# Side-chain changes in a minibinder against an Acinetobacter HicA toxin

The target is a type II toxin-antitoxin system HicA family toxin from Acinetobacter.

Target sequence: MFISETNKEFKDMNISNNRTIDRAAKALIKEGWTYRQSKGGHVVLKDPKTGFSLPAPVSPSCHRAEKNWLSAVKKIRQGVRP

Starting binder: SMKLEDFKEDLRETVEELAERYPSKSEAIQKAFDRILDLIDELDPDSDDEFFMAWQMAMGIIQKEVLDPQQ

The predicted pose of the binder on its target:
């Protein structure tokens, strides 16, 4: 079940060990994105506008992974085709 | 690290939600997912970065089927 910003416990969650991703994910939840814990151990974030979702990497290996995640968020928000 | 079968199950749940959300595209979405599973098996992802990239590949393929205005 996806959870919204009205559940204040998300602020205490460690969504990602990458600080940039963790902050961005929490900001998306504050904007109205929902989230759930996945069976694979990731928080999955869903854009309520489009229904598309993506997991937040727990331990991304480099800044390229961070950039790719943020780019994916942007594409989902805009409904842009790849 | 994530297991491939748990990754596939998480992805399947997301794809099923998308098929429900876009019911006129449900058949196309599910056919795309069959192809996505074959691609994931070939990629054989084994790290958080590789799993994320496989997820993004999957979502990009499905976005193309769902949000393409050419129908």

All the structures and outcomes here come from computational predictions of the interface, and none is measured.

## R21K

Is R21K affinity-enhancing, affinity-reducing or affinity-neutral?

Prediction: Affinity-neutral. In the binder's first helix, Arg21 hydrogen-bonds to the target backbone at Pro48, Lys49 and Thr50, and rests against Thr50 and Gly51. Lysine keeps that packing and the bond to Pro48, so another long, positive side chain seems sufficient. The starting design remains the current lead.

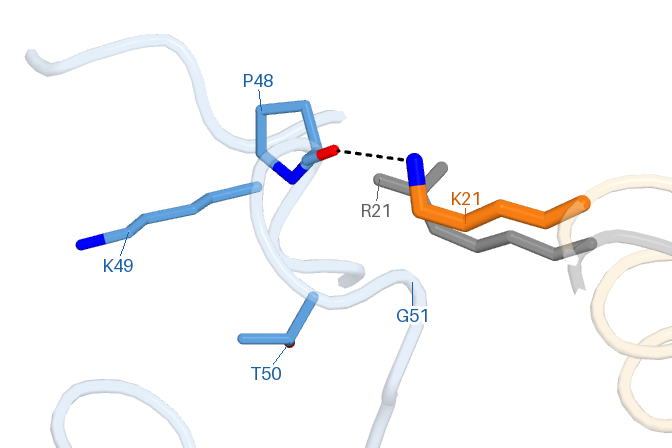
R21K beside target Pro48, Lys49, Thr50 and Gly51, with the old side chain gray, the new one orange and target residues blue. In every panel, a dashed line is a polar contact in that particular model; the text goes by what most predictions agree on, which may be fewer bonds.

## F52I

Where does the F52I mutant land relative to the current lead?

Prediction: Above it. The binder's Phe52, in its third helix, lies against target Leu54, Pro55, Asn68 and Trp69. Isoleucine contacts Pro55 and Pro57, and its smaller, branched shape may fit these prolines better. Elsewhere, binder Gln63 gains a hydrogen bond to the backbone of target Val80, while the first helix loses some contact with target Ser38 and Lys39. F52I is carried forward.

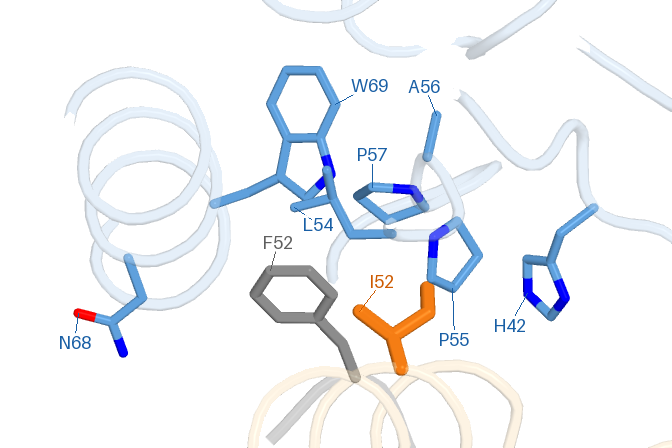
F52I among target Leu54, Pro55, Pro57, Asn68 and Trp69.

## D10M

How does the D10M mutant compare with the current lead in affinity?

Prediction: It falls short. Asp10, in the binder's first helix, forms a salt bridge with target Arg36 and a hydrogen bond to the backbone of Lys39. Methionine touches target Ser38 and Val44 but loses those polar links, although its backbone still bonds to Arg36. Nonpolar packing apparently cannot replace the carboxylate, and Asp10 stays.

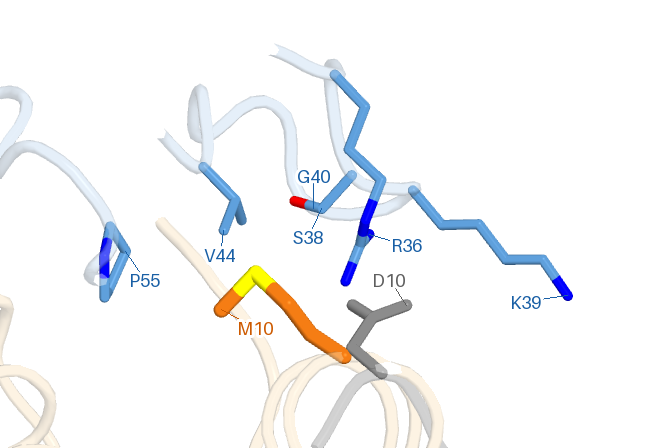
D10M near target Arg36, Ser38, Lys39 and Val44.

## W55I

Does W55I reduce binding to the target?

Prediction: Yes, it reduces it sharply. Trp55, in the binder's third helix, covers target Val44, Ser53, Leu54 and Pro55 and hydrogen-bonds to Ser53. The mutant cannot be placed reliably on the target, so its contacts are unknown. Isoleucine lacks both the broad ring and the ring NH of tryptophan, and either could matter. Trp55 is kept.

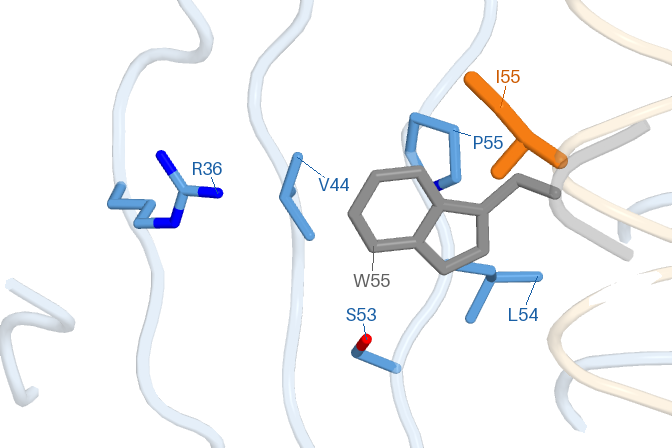
W55I laid onto the earlier design's pose, with target Val44, Ser53, Leu54 and Pro55.

## D48E

What is your best estimate: does D48E strengthen, weaken or preserve binding?

Prediction: It strengthens binding. Asp48, in the binder's third helix, simply rests against target His42. Glutamate hydrogen-bonds to His42 and to the target backbone at Val58 and Ser59, while packing against His42, Pro57 and Val58. Its extra methylene probably brings the same charged group within reach of these partners. Binder Asp10 also regains a hydrogen bond to target Ser38. The current lead becomes F52I+D48E.

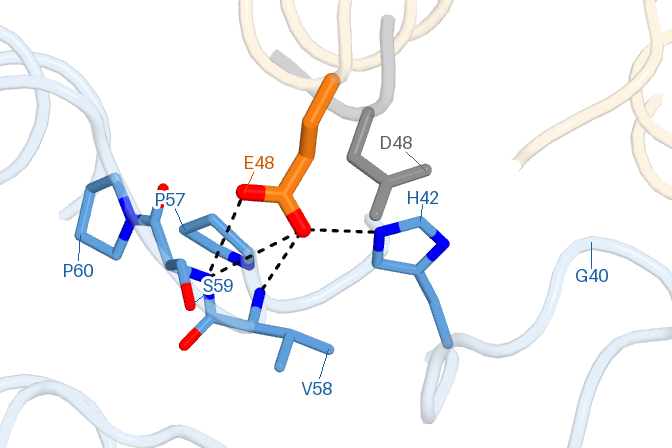
D48E beside target His42, Pro57, Val58 and Ser59.

## D68S

Would you class D68S as enhancing, reducing or neutral for affinity?

Prediction: Neutral. Position 68 lies in a loop near the binder's C-terminus, where neither aspartate nor serine holds a lasting contact with the target. The first helix loses links to target Ser38 and Arg36 at no evident cost. The change is not adopted.

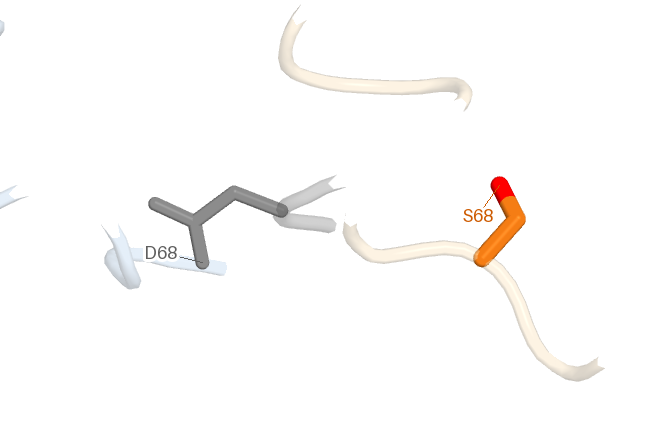
D68S, with the old binder laid onto the new pose and no target residue near enough to draw.

## D49E

Does the D49E mutant land above, below or level with the current lead?

Prediction: On par. Asp49, in the binder's third helix, hydrogen-bonds to target Ser61. Glutamate keeps that bond and reaches the serine's backbone too. Binder Trp55 gains a bond to target Ser53, while binder Asp10 loses its bond to target Ser38. Either acid seems to serve here, and Asp49 stays.

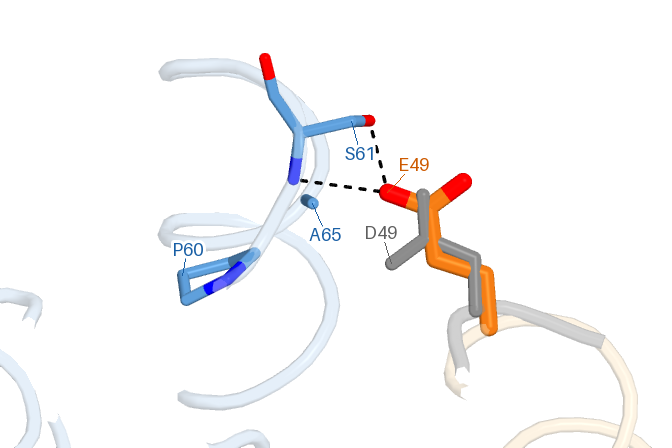
D49E near target Pro60, Ser61 and Ala65.

## D6P

How does the affinity of the D6P mutant measure up to that of the current lead?

Prediction: It matches closely. Asp6, early in the binder's first helix, leans on target Lys39, which proline only grazes. Binder Glu13 switches its salt bridge from target Arg36 to Lys39. Proline is often tolerated near the start of a helix, and the weakened contact appears dispensable. The current lead is unchanged.

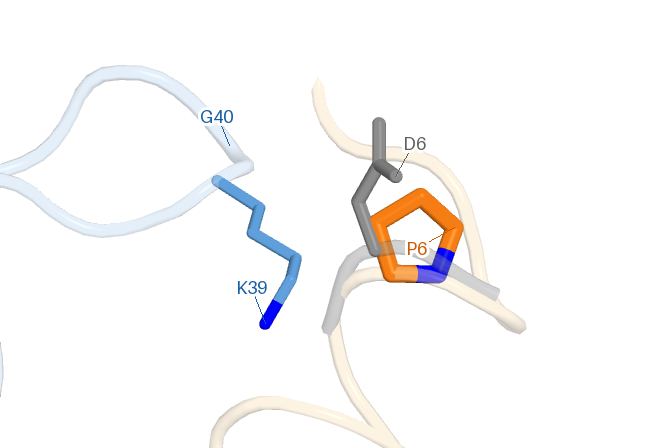
D6P beside target Lys39 and Gly40.

## D10E

Does D10E weaken binding?

Prediction: No, binding holds. Like the binder's Asp10, glutamate forms a salt bridge with target Arg36 and bonds to the backbone of Lys39, though hydrogen bonds to Arg36, Ser38 and Gly40 are lost. Set beside D10M, this suggests that the negative charge matters more than the exact length. Asp10 is retained.

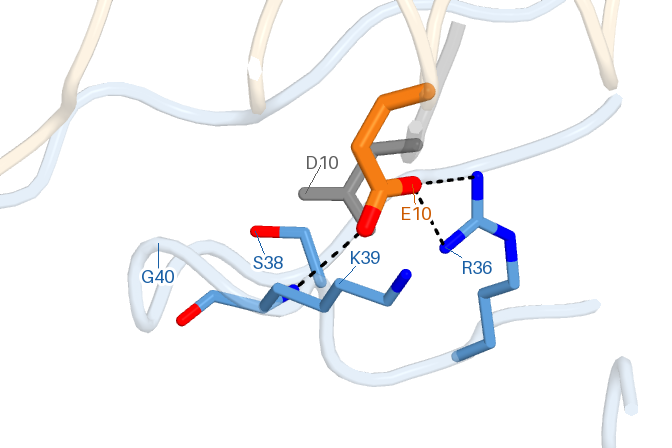
D10E with target Arg36, Ser38, Lys39 and Gly40.

## E48L

Would you expect E48L to strengthen, weaken or preserve binding?

Prediction: It weakens binding greatly. No dependable arrangement of the complex emerges for this mutant. Leucine offers nonpolar bulk, but its side chain cannot make the hydrogen bonds that binder Glu48 forms with target His42, Val58 and Ser59, which is a likely reason for the drop. Glu48 stays.

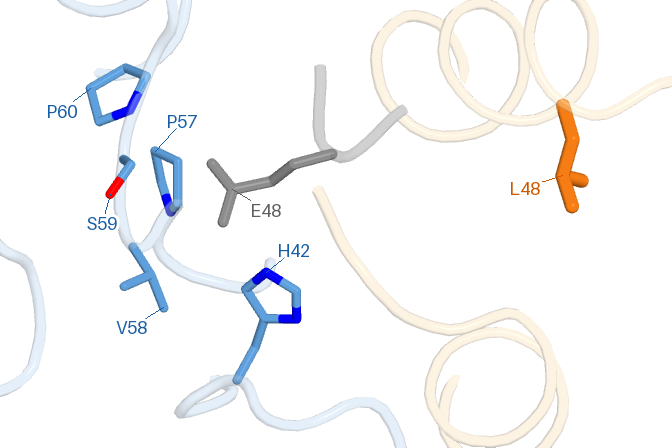
E48L laid onto the earlier design's pose, near target His42, Pro57, Val58 and Ser59.

## Q63F

Which category fits Q63F: affinity-enhancing, affinity-reducing or affinity-neutral?

Prediction: Affinity-enhancing. In the current lead, Gln63 of the third helix touches only target Phe52. Phenylalanine keeps that contact and extends across the target's Gly79, Val80, Arg81 and Pro82, so a flat, hydrophobic ring seems to suit this C-terminal stretch. Binder Tyr22, Gln56 and Met59 also gain packing against target Thr50, Leu54 and Ser53, respectively. The current lead becomes F52I+D48E+Q63F.

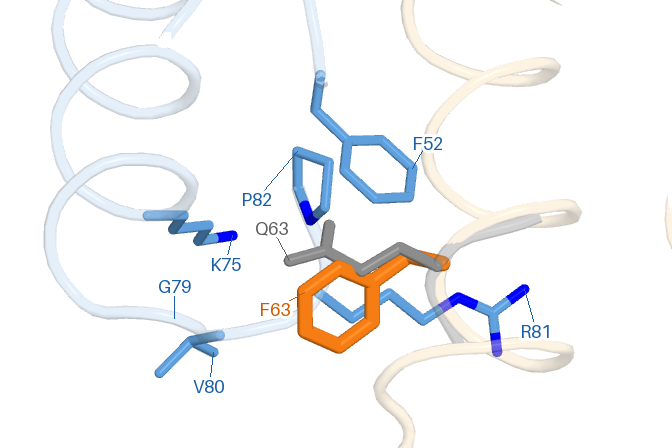
Q63F among target Phe52, Gly79, Val80, Arg81 and Pro82.

## D6S

Where would you place the D6S mutant against the current lead?

Prediction: Level with it. Serine hardly reaches target Lys39, on which binder Asp6 rests, and binder Met2 loses contact with target Gly40 and His42. As with proline, loosening this edge of the interface seems to cost little. The change is not carried forward.

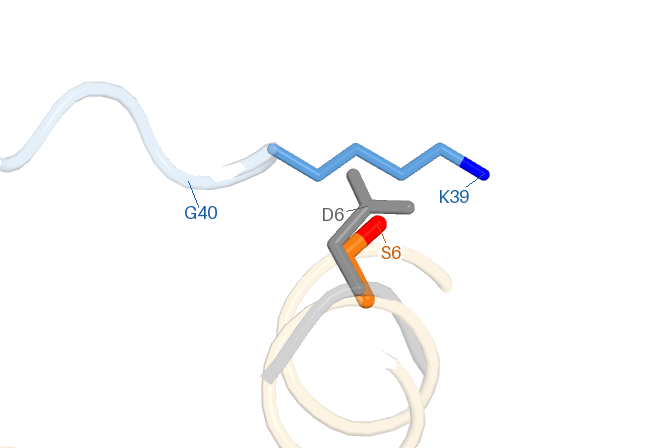
D6S next to target Lys39 and Gly40.

## W55S

How does the W55S mutant compare in affinity with the current lead?

Prediction: It falls short. Serine still touches target Pro55, but gives up the tryptophan's packing against target Val44 and Leu54 and its hydrogen bonds to Ser53. Both replacements at binder position 55 point to a need for the large ring, although the contacts do not explain why serine fares less badly than isoleucine. Trp55 stays.

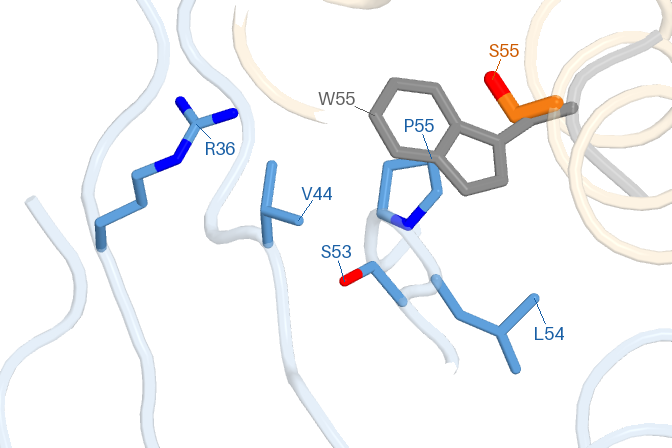
W55S with target Val44, Ser53, Leu54 and Pro55.

## R21S

Does R21S reduce binding?

Prediction: Yes, it does. Binder Arg21 reaches the backbone of the target loop from Pro48 to Thr50, whereas serine makes no stable contact with the target. Since lysine is tolerated, the position probably needs a long, positive hydrogen-bond donor, though these mutants do not separate length from charge. Arg21 is kept.

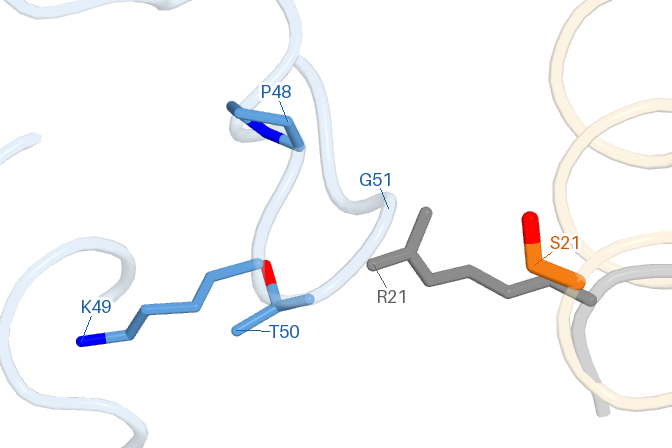
R21S beside target Pro48, Lys49, Thr50 and Gly51.

## F63R

By your estimate, does F63R strengthen, weaken or preserve binding?

Prediction: It weakens binding. Arginine lies against target Phe52 and Lys75, but loses the contacts that binder Phe63 makes from target Gly79 to Pro82. Like glutamine, it is flexible and polar, and appears to cover this surface less well than a ring does. The first helix also loses some links to target Arg36. Phe63 remains.

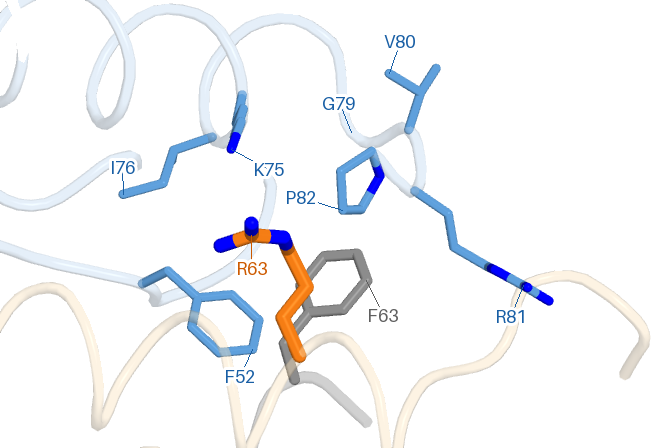
F63R near target Phe52, Lys75 and the stretch from Gly79 to Pro82.

## L67F

Is L67F enhancing, reducing or neutral for affinity?

Prediction: Reducing. Leu67, at the end of the binder's third helix, sits against target Thr50 and Phe52, while phenylalanine touches only Phe52. Binder Arg21 also loses its bond to target Thr50, and binder Gln56 and Met59 lose some packing. The ring may be too bulky here for its neighbours to settle, and Leu67 stays.

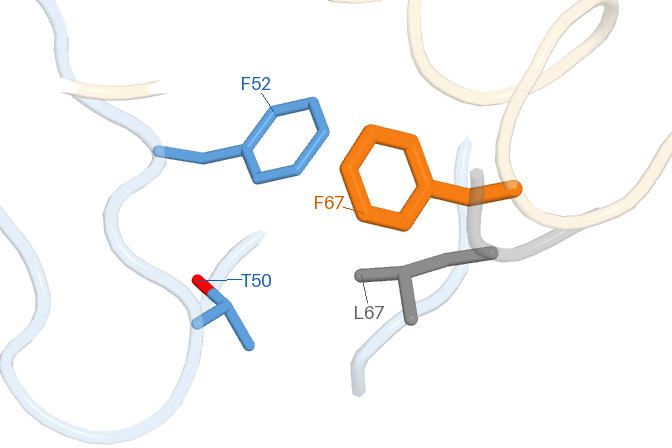
L67F beside target Thr50 and Phe52.

## E48Y

Where does the E48Y mutant stand relative to the current lead?

Prediction: Far below it. As with leucine, the modelled complex is too uncertain to read contacts from. Tyrosine has a hydroxyl, but its bulky, neutral side chain probably cannot reproduce the bonds from binder Glu48 to target His42, Val58 and Ser59. Glu48 is retained.

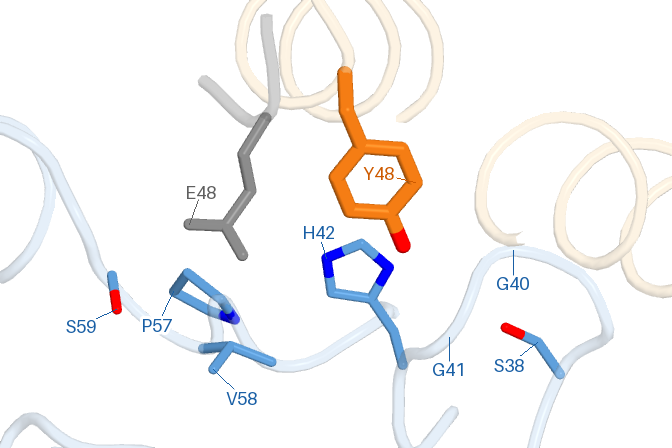
E48Y laid onto the earlier design's pose, with target His42, Pro57, Val58 and Ser59.

## M59R

How does the affinity of the M59R mutant compare with that of the current lead?

Prediction: It falls far short. Met59, in the binder's third helix, nestles against target Phe52 and Ser53. Arginine contacts target Phe52 and Ile76, while binder Tyr22, Gly60 and Ile62 lose contacts with target Thr50, Arg81 and Phe52, respectively. A plausible cause is the cost of placing a charge in a largely hydrophobic patch. Met59 stays.

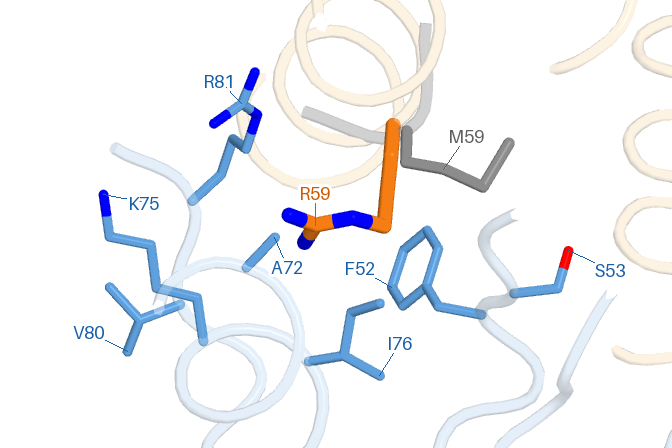
M59R among target Phe52, Ser53, Ile76 and Arg81.

## E13D

Does E13D reduce binding to the target?

Prediction: No, binding holds. Glu13, in the binder's first helix, forms a salt bridge with target Arg36, while the shorter aspartate finds no consistent partner. The bridge seems expendable, perhaps because binder Asp10 also pairs with that arginine. The current lead is unchanged.

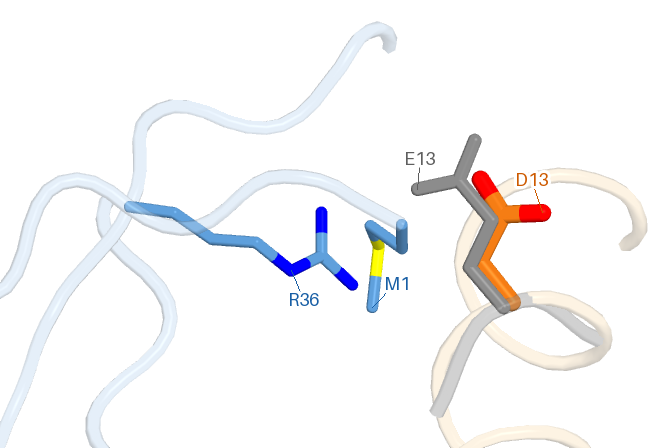
E13D near target Met1 and Arg36.

## The resulting design

The best design overall is F52I+D48E+Q63F. It is predicted to bind far better than the starting design, and its interface is modelled with confidence.

Final binder: SMKLEDFKEDLRETVEELAERYPSKSEAIQKAFDRILDLIDELDPDSEDEFIMAWQMAMGIIFKEVLDPQQ

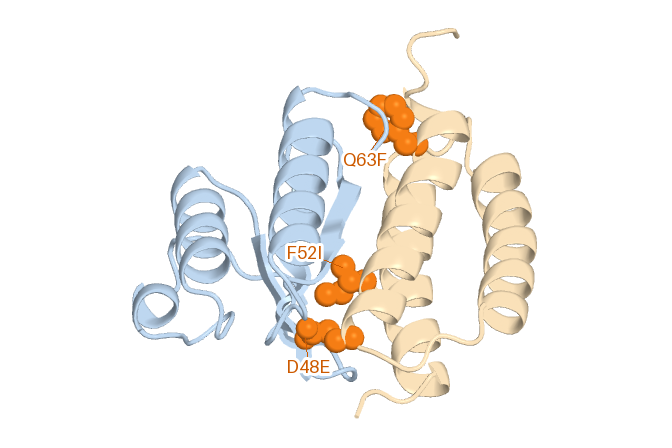
The whole final complex, with the target pale blue, the binder pale orange and the side chains of F52I+D48E+Q63F as orange spheres.

## What does this target want from a binder?

The predictions favor a third helix that lays a hydrophobic face over the target from Phe52 to Pro57. On the binder, that means tryptophan at 55, methionine at 59 and a phenylalanine at 63 that reaches the target's C-terminus. Size has to suit the site, since isoleucine at 52 and leucine at 67 both fare better than phenylalanine.

Around that face, they favor charged side chains that reach the target's loop backbones. Binder position 48 prefers glutamate, facing target His42, Val58 and Ser59. Position 10 takes either acid opposite target Arg36 and Lys39, and position 21 takes arginine or lysine beside target Pro48. Binder positions 6, 13, 49 and 68 tolerate the changes tried without benefiting from them.

The predictions argue most strongly against leucine or tyrosine at binder position 48, isoleucine at 55 and arginine at 59. They also disfavor methionine at 10, serine at 21 or 55, and arginine at 63.